Client: My target is arsenate reductase from Gammaproteobacteria: MTLYGIANCDTIKKTRQWLNDQQVPYAFHDYKKQGIDAKLATQMLQALPLDELINKRGTTWRKLPAQVQTEFSADTALALMLAQPSVIRRPVLSDGQHWIVGHDEARLSAFIARKS

My starting nanobody is: QVQLVESGGGLVQAGGSLRLSCAASGNKSRRVAMGWYRQTPGSQRELVATIILLLKYLAGNTNYVDSVKGRFTISGDNAKNTVYLQMSSLKPEDTAVYYCNLFALGGGGFDPEDYWGQGTQVTVSS

Co-folded model of the target and the binder:
Amino acid sequence: MTLYGIANCDTIKKTRQWLNDQQVPYAFHDYKKQGIDAKLATQMLQALPLDELINKRGTTWRKLPAQVQTEFSADTALALMLAQPSVIRRPVLSDGQHWIVGHDEARLSAFIARKS
Amino acid sequence: QVQLVESGGGLVQAGGSLRLSCAASGNKSRRVAMGWYRQTPGSQRELVATIILLLKYLAGNTNYVDSVKGRFTISGDNAKNTVYLQMSSLKPEDTAVYYCNLFALGGGGFDPEDYWGQGTQVTVSS
Repeated sequence: MTLYGIANCDTIKKTRQWLNDQQVPYAFHDYKKQGIDAKLATQMLQALPLDELINKRGTTWRKLPAQVQTEFSADTALALMLAQPSVIRRPVLSDGQHWIVGHDEARLSAFIARKS
Repeated sequence: QVQLVESGGGLVQAGGSLRLSCAASGNKSRRVAMGWYRQTPGSQRELVATIILLLKYLAGNTNYVDSVKGRFTISGDNAKNTVYLQMSSLKPEDTAVYYCNLFALGGGGFDPEDYWGQGTQVTVSS
């Protein structure tokens, strides 16, 4: 189980506490310390809906040039994730085969229950 | 066939500087990201910096891991498919084999491909 995000993010701190409370062991992948490469970003794009994976409500998205926002598509998503990892909705959680994005406790509970 | 050639590694004293170069040949993709990775013995290869070389309005965008921000600068020359890593304020913990990566960004469900150089050793003595 790997949790992906940024350590100094309130949502990530919330998800880490929730996983600890559920006694789910996990490794944390910090984009700031470990980065995100094209292989990892491609795995996320193949597994998760684009509109769930890209956080269009955050400041990173809002600061993008209007042309970037208007022309955003699946074709440009990979490059955007590499250039601006903060645009990736947090958290992302994976067991190596299955992926989930967003802190929704009902969905997270279903995700971890599937494993046991 | 894409080939990557790194150069510029070597031995340097702590606080010193080095400039790595990576020249790509044979690339035909118009959607290219390039980057530098590093690896120490017994560890996984880790990302250092990335740059978007070819892609409309995203070309020239860079990203760095925190451990090198303010010390390393990645830059590129689109006409030559070449990237550089300017390393300053080098520390012993920067000692590693540095690898160049070229990633042809897929589109419309196209499978992306990545290519790697052979690596260049950077050694920072204390």

How does it sit?

Consultant: Every structure and binding outcome here comes from computation rather than experiment. Numbering runs sequentially along each chain, not by an antibody scheme.

The nanobody covers a mostly helical patch. Its CDR2 residues Leu55, Tyr57 and Leu58 lie across target Val68, Glu71, Ala79 and Leu80. In CDR3, Phe103, Leu105 and Pro112 cover target Ala38, Thr42, Leu78 and Ala79. The framework meets the target around Lys32 to Asp37, and at Ala83 and Pro85.

Client: How does the L55Y mutant stack up against the start on binding?

Consultant: Ahead of it, by prediction, so it becomes the running best. Leucine at this CDR2 position touches target Ala79, and the larger tyrosine also reaches Thr76. Framework Tyr37 gains a hydrogen bond to target Asp37, so part of the benefit may arise elsewhere.

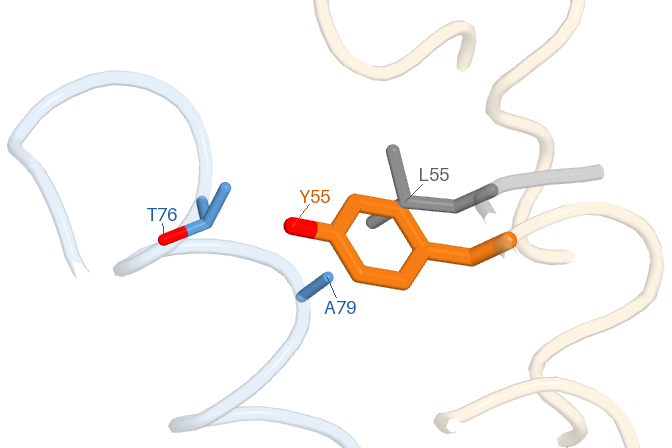
L55Y beside target Thr76 and Ala79, with the old side chain gray, the new one orange and target residues blue. Each close-up shows one of several predicted models, with close polar atoms joined by dashes; the description keeps to bonds found in a majority of the models.

Client: Is A33D/L105Y going to bind the target worse?

Consultant: Yes, far worse in the prediction. Beforehand, CDR1 Ala33 grazes target Leu82, and CDR3 Leu105 rests on target Leu78 and Ala79. The mutant cannot be placed reliably. Charge or bulk beside these nonpolar residues could be responsible, but neither is isolated.

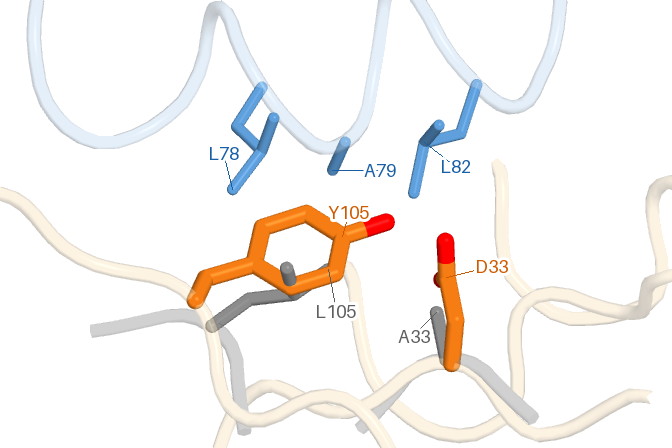
A33D/L105Y laid onto the earlier pose, with target Leu78, Ala79 and Leu82.

Client: Gain, loss or no change from F103T?

Consultant: A predicted loss. Binder Phe103 spans target Ala38 and Leu78, whereas threonine only brushes Ala38, and the framework's hydrogen bond to target Asp37 disappears. Threonine is probably too short to fill this space.

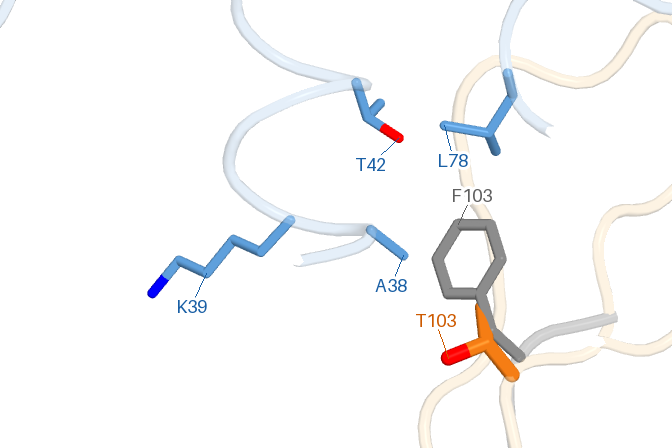
F103T with target Ala38, Lys39, Thr42 and Leu78.

Client: Would P112F be expected to raise or lower binding?

Consultant: Raise it, most likely, and the change is kept. In the running best, this CDR3 proline hardly reaches target Thr42. Phenylalanine settles against it, plausibly burying more surface, and binder Ile52 gains contact with target Leu82.

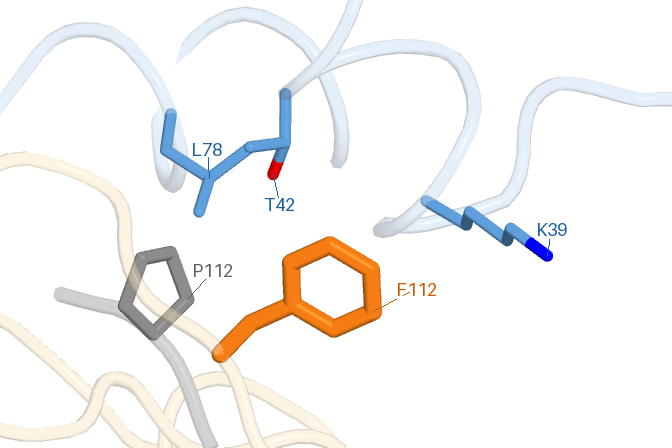
P112F with target Lys39, Thr42 and Leu78.

Client: Does Y57L/L58R bind more tightly than the running best?

Consultant: No, predicted binding is far weaker, with no dependable arrangement. Before the changes, binder Tyr57 leans on target Gln67, and binder Leu58 covers target Val68, Ala79 and Leu80. Arginine seems ill suited to that greasy patch, though losing the neighbouring ring could also matter.

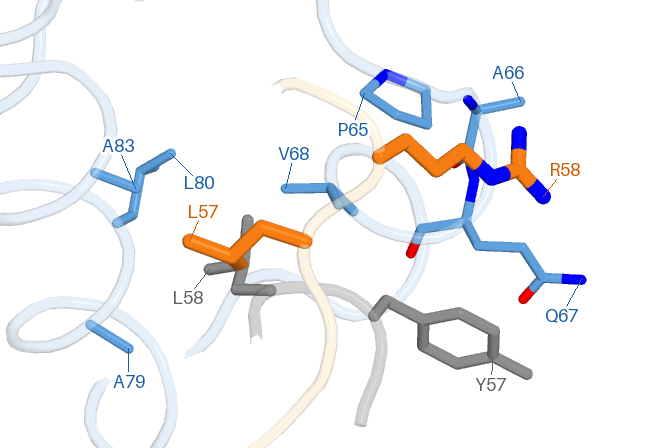
Y57L/L58R laid onto the earlier pose, with target Gln67, Val68, Ala79 and Leu80.

Client: How does Y57D compare with the running best?

Consultant: Far behind it in predicted binding. The binder gives up the ring lying against target Gln67, and no trustworthy pose emerges. Aspartate offers less packing surface and may be repelled by target Glu71.

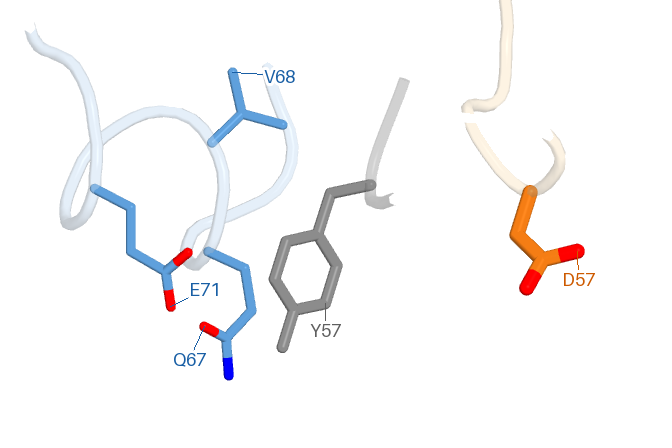
Y57D laid onto the earlier pose, with target Gln67, Val68 and Glu71.

Client: Is Y55H going to bind worse?

Consultant: No, about equally as modelled, so tyrosine stays. Binder Tyr55 now hydrogen bonds to target Glu71 and touches Thr76, while histidine sits on target Ala79. Glu71 instead gains a salt bridge from binder Lys56 and a hydrogen bond from binder Tyr57, which may compensate.

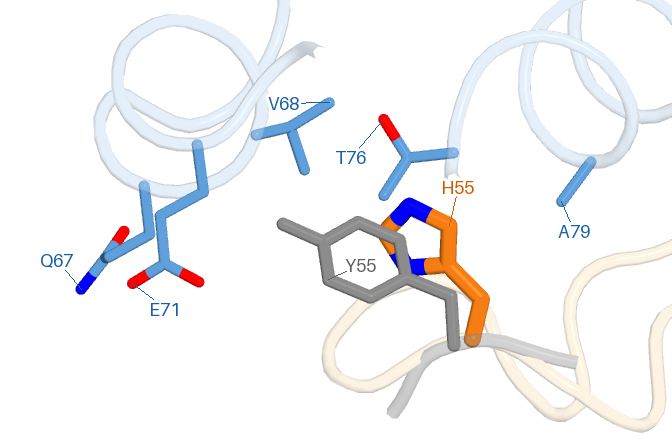
Y55H with target Glu71, Thr76 and Ala79.

Client: Gain, loss or no change from I52W/F110H?

Consultant: A large predicted loss. CDR2 Ile52 fits against target Ala79, Leu82 and Ala83, and CDR3 Phe110 against target Gln46, but the mutant's placement is uncertain. Tryptophan might overcrowd its site, although the histidine could share the blame.

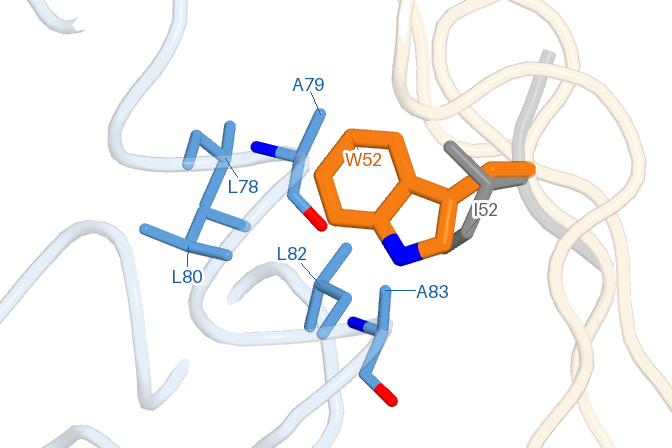
I52W laid onto the earlier pose, with target Ala79, Leu82 and Ala83.

Client: Should Y55F raise or lower binding?

Consultant: Lower it sharply, the prediction says. Phenylalanine touches target Asp75, Thr76 and Ala79 but lacks the hydroxyl that bonds to Glu71. Framework contacts with target Lys33 and Pro85 also go. Unlike with histidine, no other residue gains a bond to Glu71, which may explain the difference.

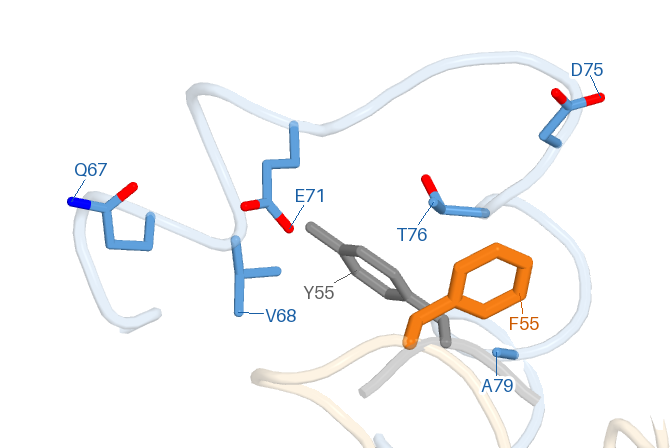
Y55F with target Glu71, Asp75, Thr76 and Ala79.

Client: Does G106L bind more tightly?

Consultant: Yes, it is predicted to, and it joins the running best. Neither glycine nor leucine at this CDR3 position touches the target consistently, so contacts don't explain the gain. Leucine might restrict the loop's flexibility, but that is conjecture.

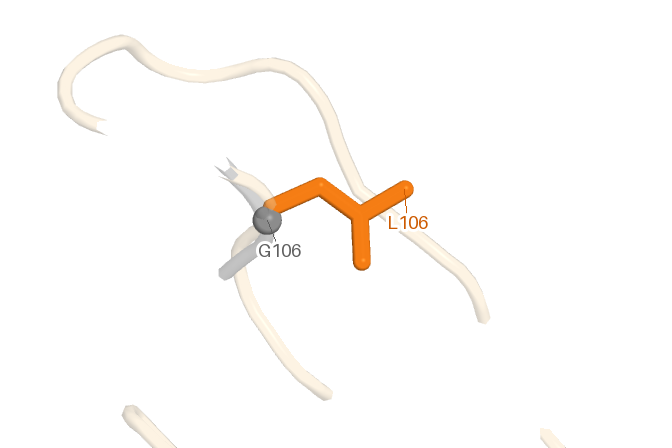
G106L, with no target residue close enough to draw.

Client: Where does L105S stand against the running best?

Consultant: Behind it, as computed. Binder Leu105 rests on target Leu78, while serine makes no lasting contact, and binder Phe112 loses target Thr42. A small polar group apparently cannot replace the hydrophobic pairing of two leucines.

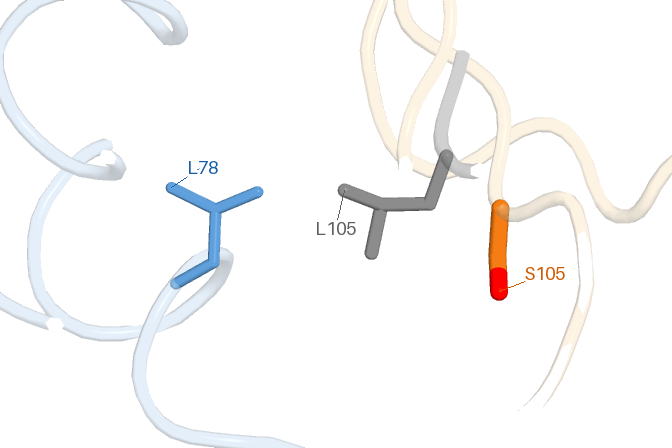
L105S with target Leu78.

Client: Is Y57D, made on the current running best, going to bind worse?

Consultant: Yes, again far worse by prediction. Binder Tyr57 lies along target Gln67 and Glu71, whereas aspartate finds no steady partner. The intervening change doesn't rescue it, consistent with a short acid being a poor match beside a glutamate.

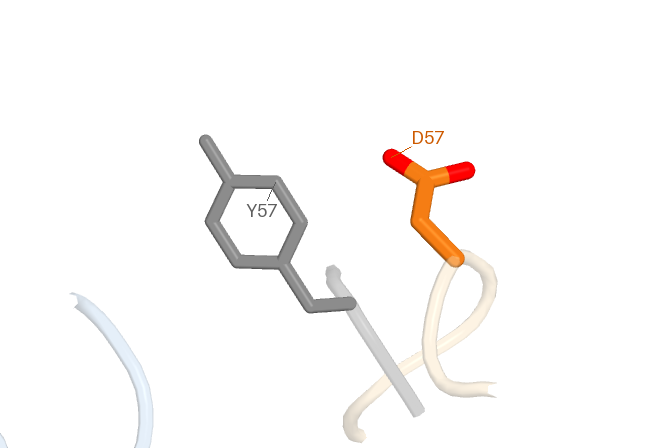
Y57D, with the old binder laid onto the new pose and no target residue close enough to draw.

Client: Gain, loss or no change from I52V/F110Y?

Consultant: A computed gain, and both changes carry forward. Binder Val52 keeps isoleucine's contacts with target Leu82 and Ala83 and adds Ala79. Binder Tyr110 gives up target Thr42 but retains Leu45 and Gln46, including a backbone hydrogen bond to the latter. It also gains a hydrogen bond to the backbone of target Ala74, presumably through its hydroxyl. Either change, or both, could supply the benefit.

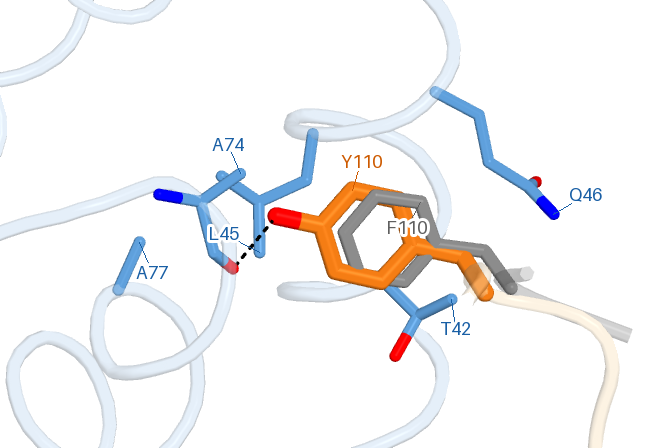
F110Y with target Thr42, Leu45, Gln46 and Ala74.

Client: Would you expect L58F to raise or lower binding?

Consultant: Lower it, according to the prediction. Phenylalanine keeps leucine's contacts with target Val68, Ala79, Leu80 and Ala83, and even reaches Leu64. However, binder Val52 loses target Ala79, and binder Asn63 loses its hydrogen bond to the backbone of target Ala83. The ring may nudge its neighbours out of place.

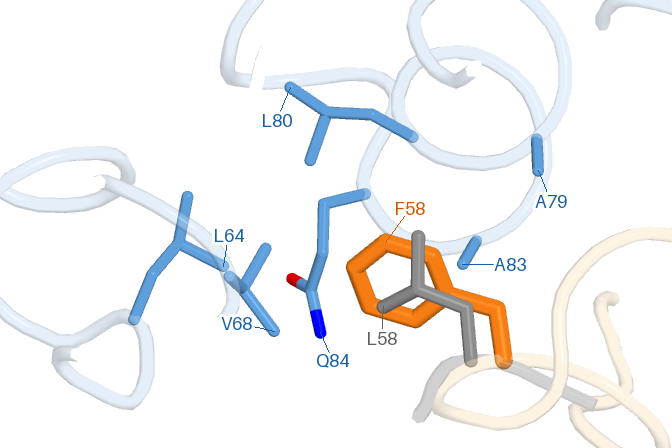
L58F with target Leu64, Val68, Ala79, Leu80 and Ala83.

Client: Does F103M bind more tightly?

Consultant: No, modelled binding is weaker. Binder Phe103 now covers target Ala38, Lys39 and Thr42. Methionine keeps only Ala38, and binder Tyr37 loses its hydrogen bond to target Asp37. Together with the threonine result, this suggests that a broad, rigid ring matters here.

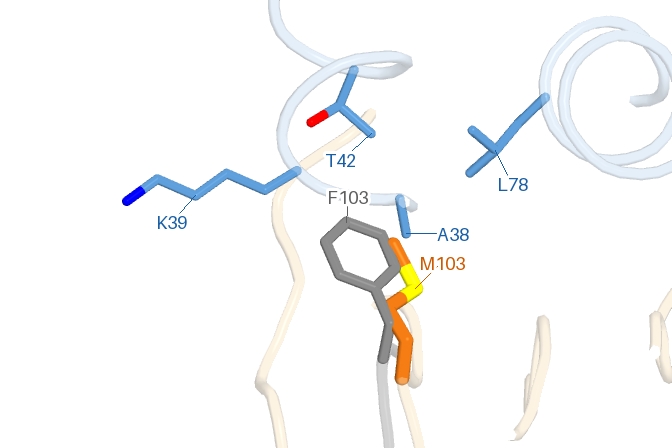
F103M with target Ala38, Lys39, Thr42 and Leu78.

Client: How does L58N stack up against the running best?

Consultant: Far behind it in the prediction. Asparagine keeps target Ala79 and Ala83 but drops Val68 and Leu80, and binder Tyr55 loses its bond to target Glu71. Asparagine is fairly close to leucine in size, so polarity on a hydrophobic patch is the likely problem.

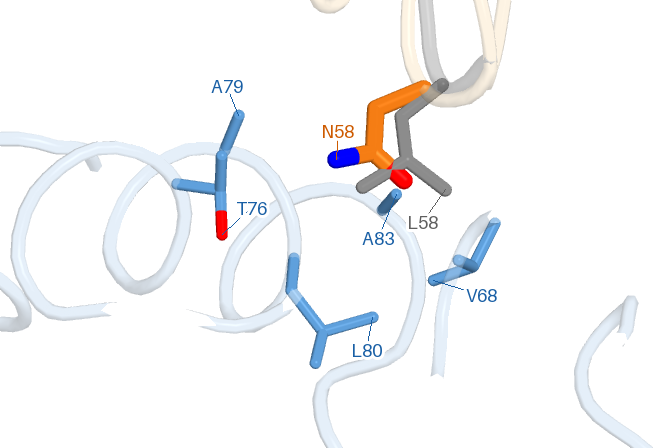
L58N with target Val68, Ala79, Leu80 and Ala83.

Client: Which design comes out best overall?

Consultant: The one carrying I52V/L55Y/G106L/F110Y/P112F. It is predicted to bind far better than the start, and its interface is modelled with confidence.

Its sequence is: QVQLVESGGGLVQAGGSLRLSCAASGNKSRRVAMGWYRQTPGSQRELVATIVLLYKYLAGNTNYVDSVKGRFTISGDNAKNTVYLQMSSLKPEDTAVYYCNLFALLGGGYDFEDYWGQGTQVTVSS

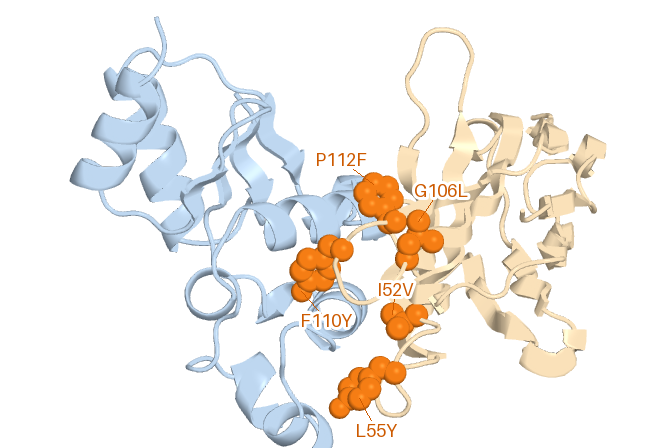
The final complex, with the target pale blue, the binder pale orange and side chains that differ from the start as orange spheres.

Client: So what does this target want from a binder?

Consultant: In CDR2, the predictions favor modestly sized aliphatic side chains on the target's hydrophobic patch of Val68, Ala79, Leu80, Leu82 and Ala83. That means leucine at binder position 58 and valine or isoleucine at 52. At the polar rim they favor binder Tyr55, hydrogen bonding to target Glu71, and binder Tyr57, against target Gln67.

In CDR3, they favor aromatic rings at 103 and 112 over target Lys39 and Thr42, leucine at 105 against target Leu78, and leucine at 106 for unclear reasons. Binder Tyr110 bridges target Gln46 and Ala74, though its gain is seen only alongside binder Val52.

They disfavor aspartate at binder position 57, polarity or extra bulk at 58, phenylalanine at 55, and smaller side chains at 103 or 105. Watch the framework too: several mutants predicted to bind more weakly lose the hydrogen bond from binder Tyr37 to target Asp37, or a contact made by binder Asn63.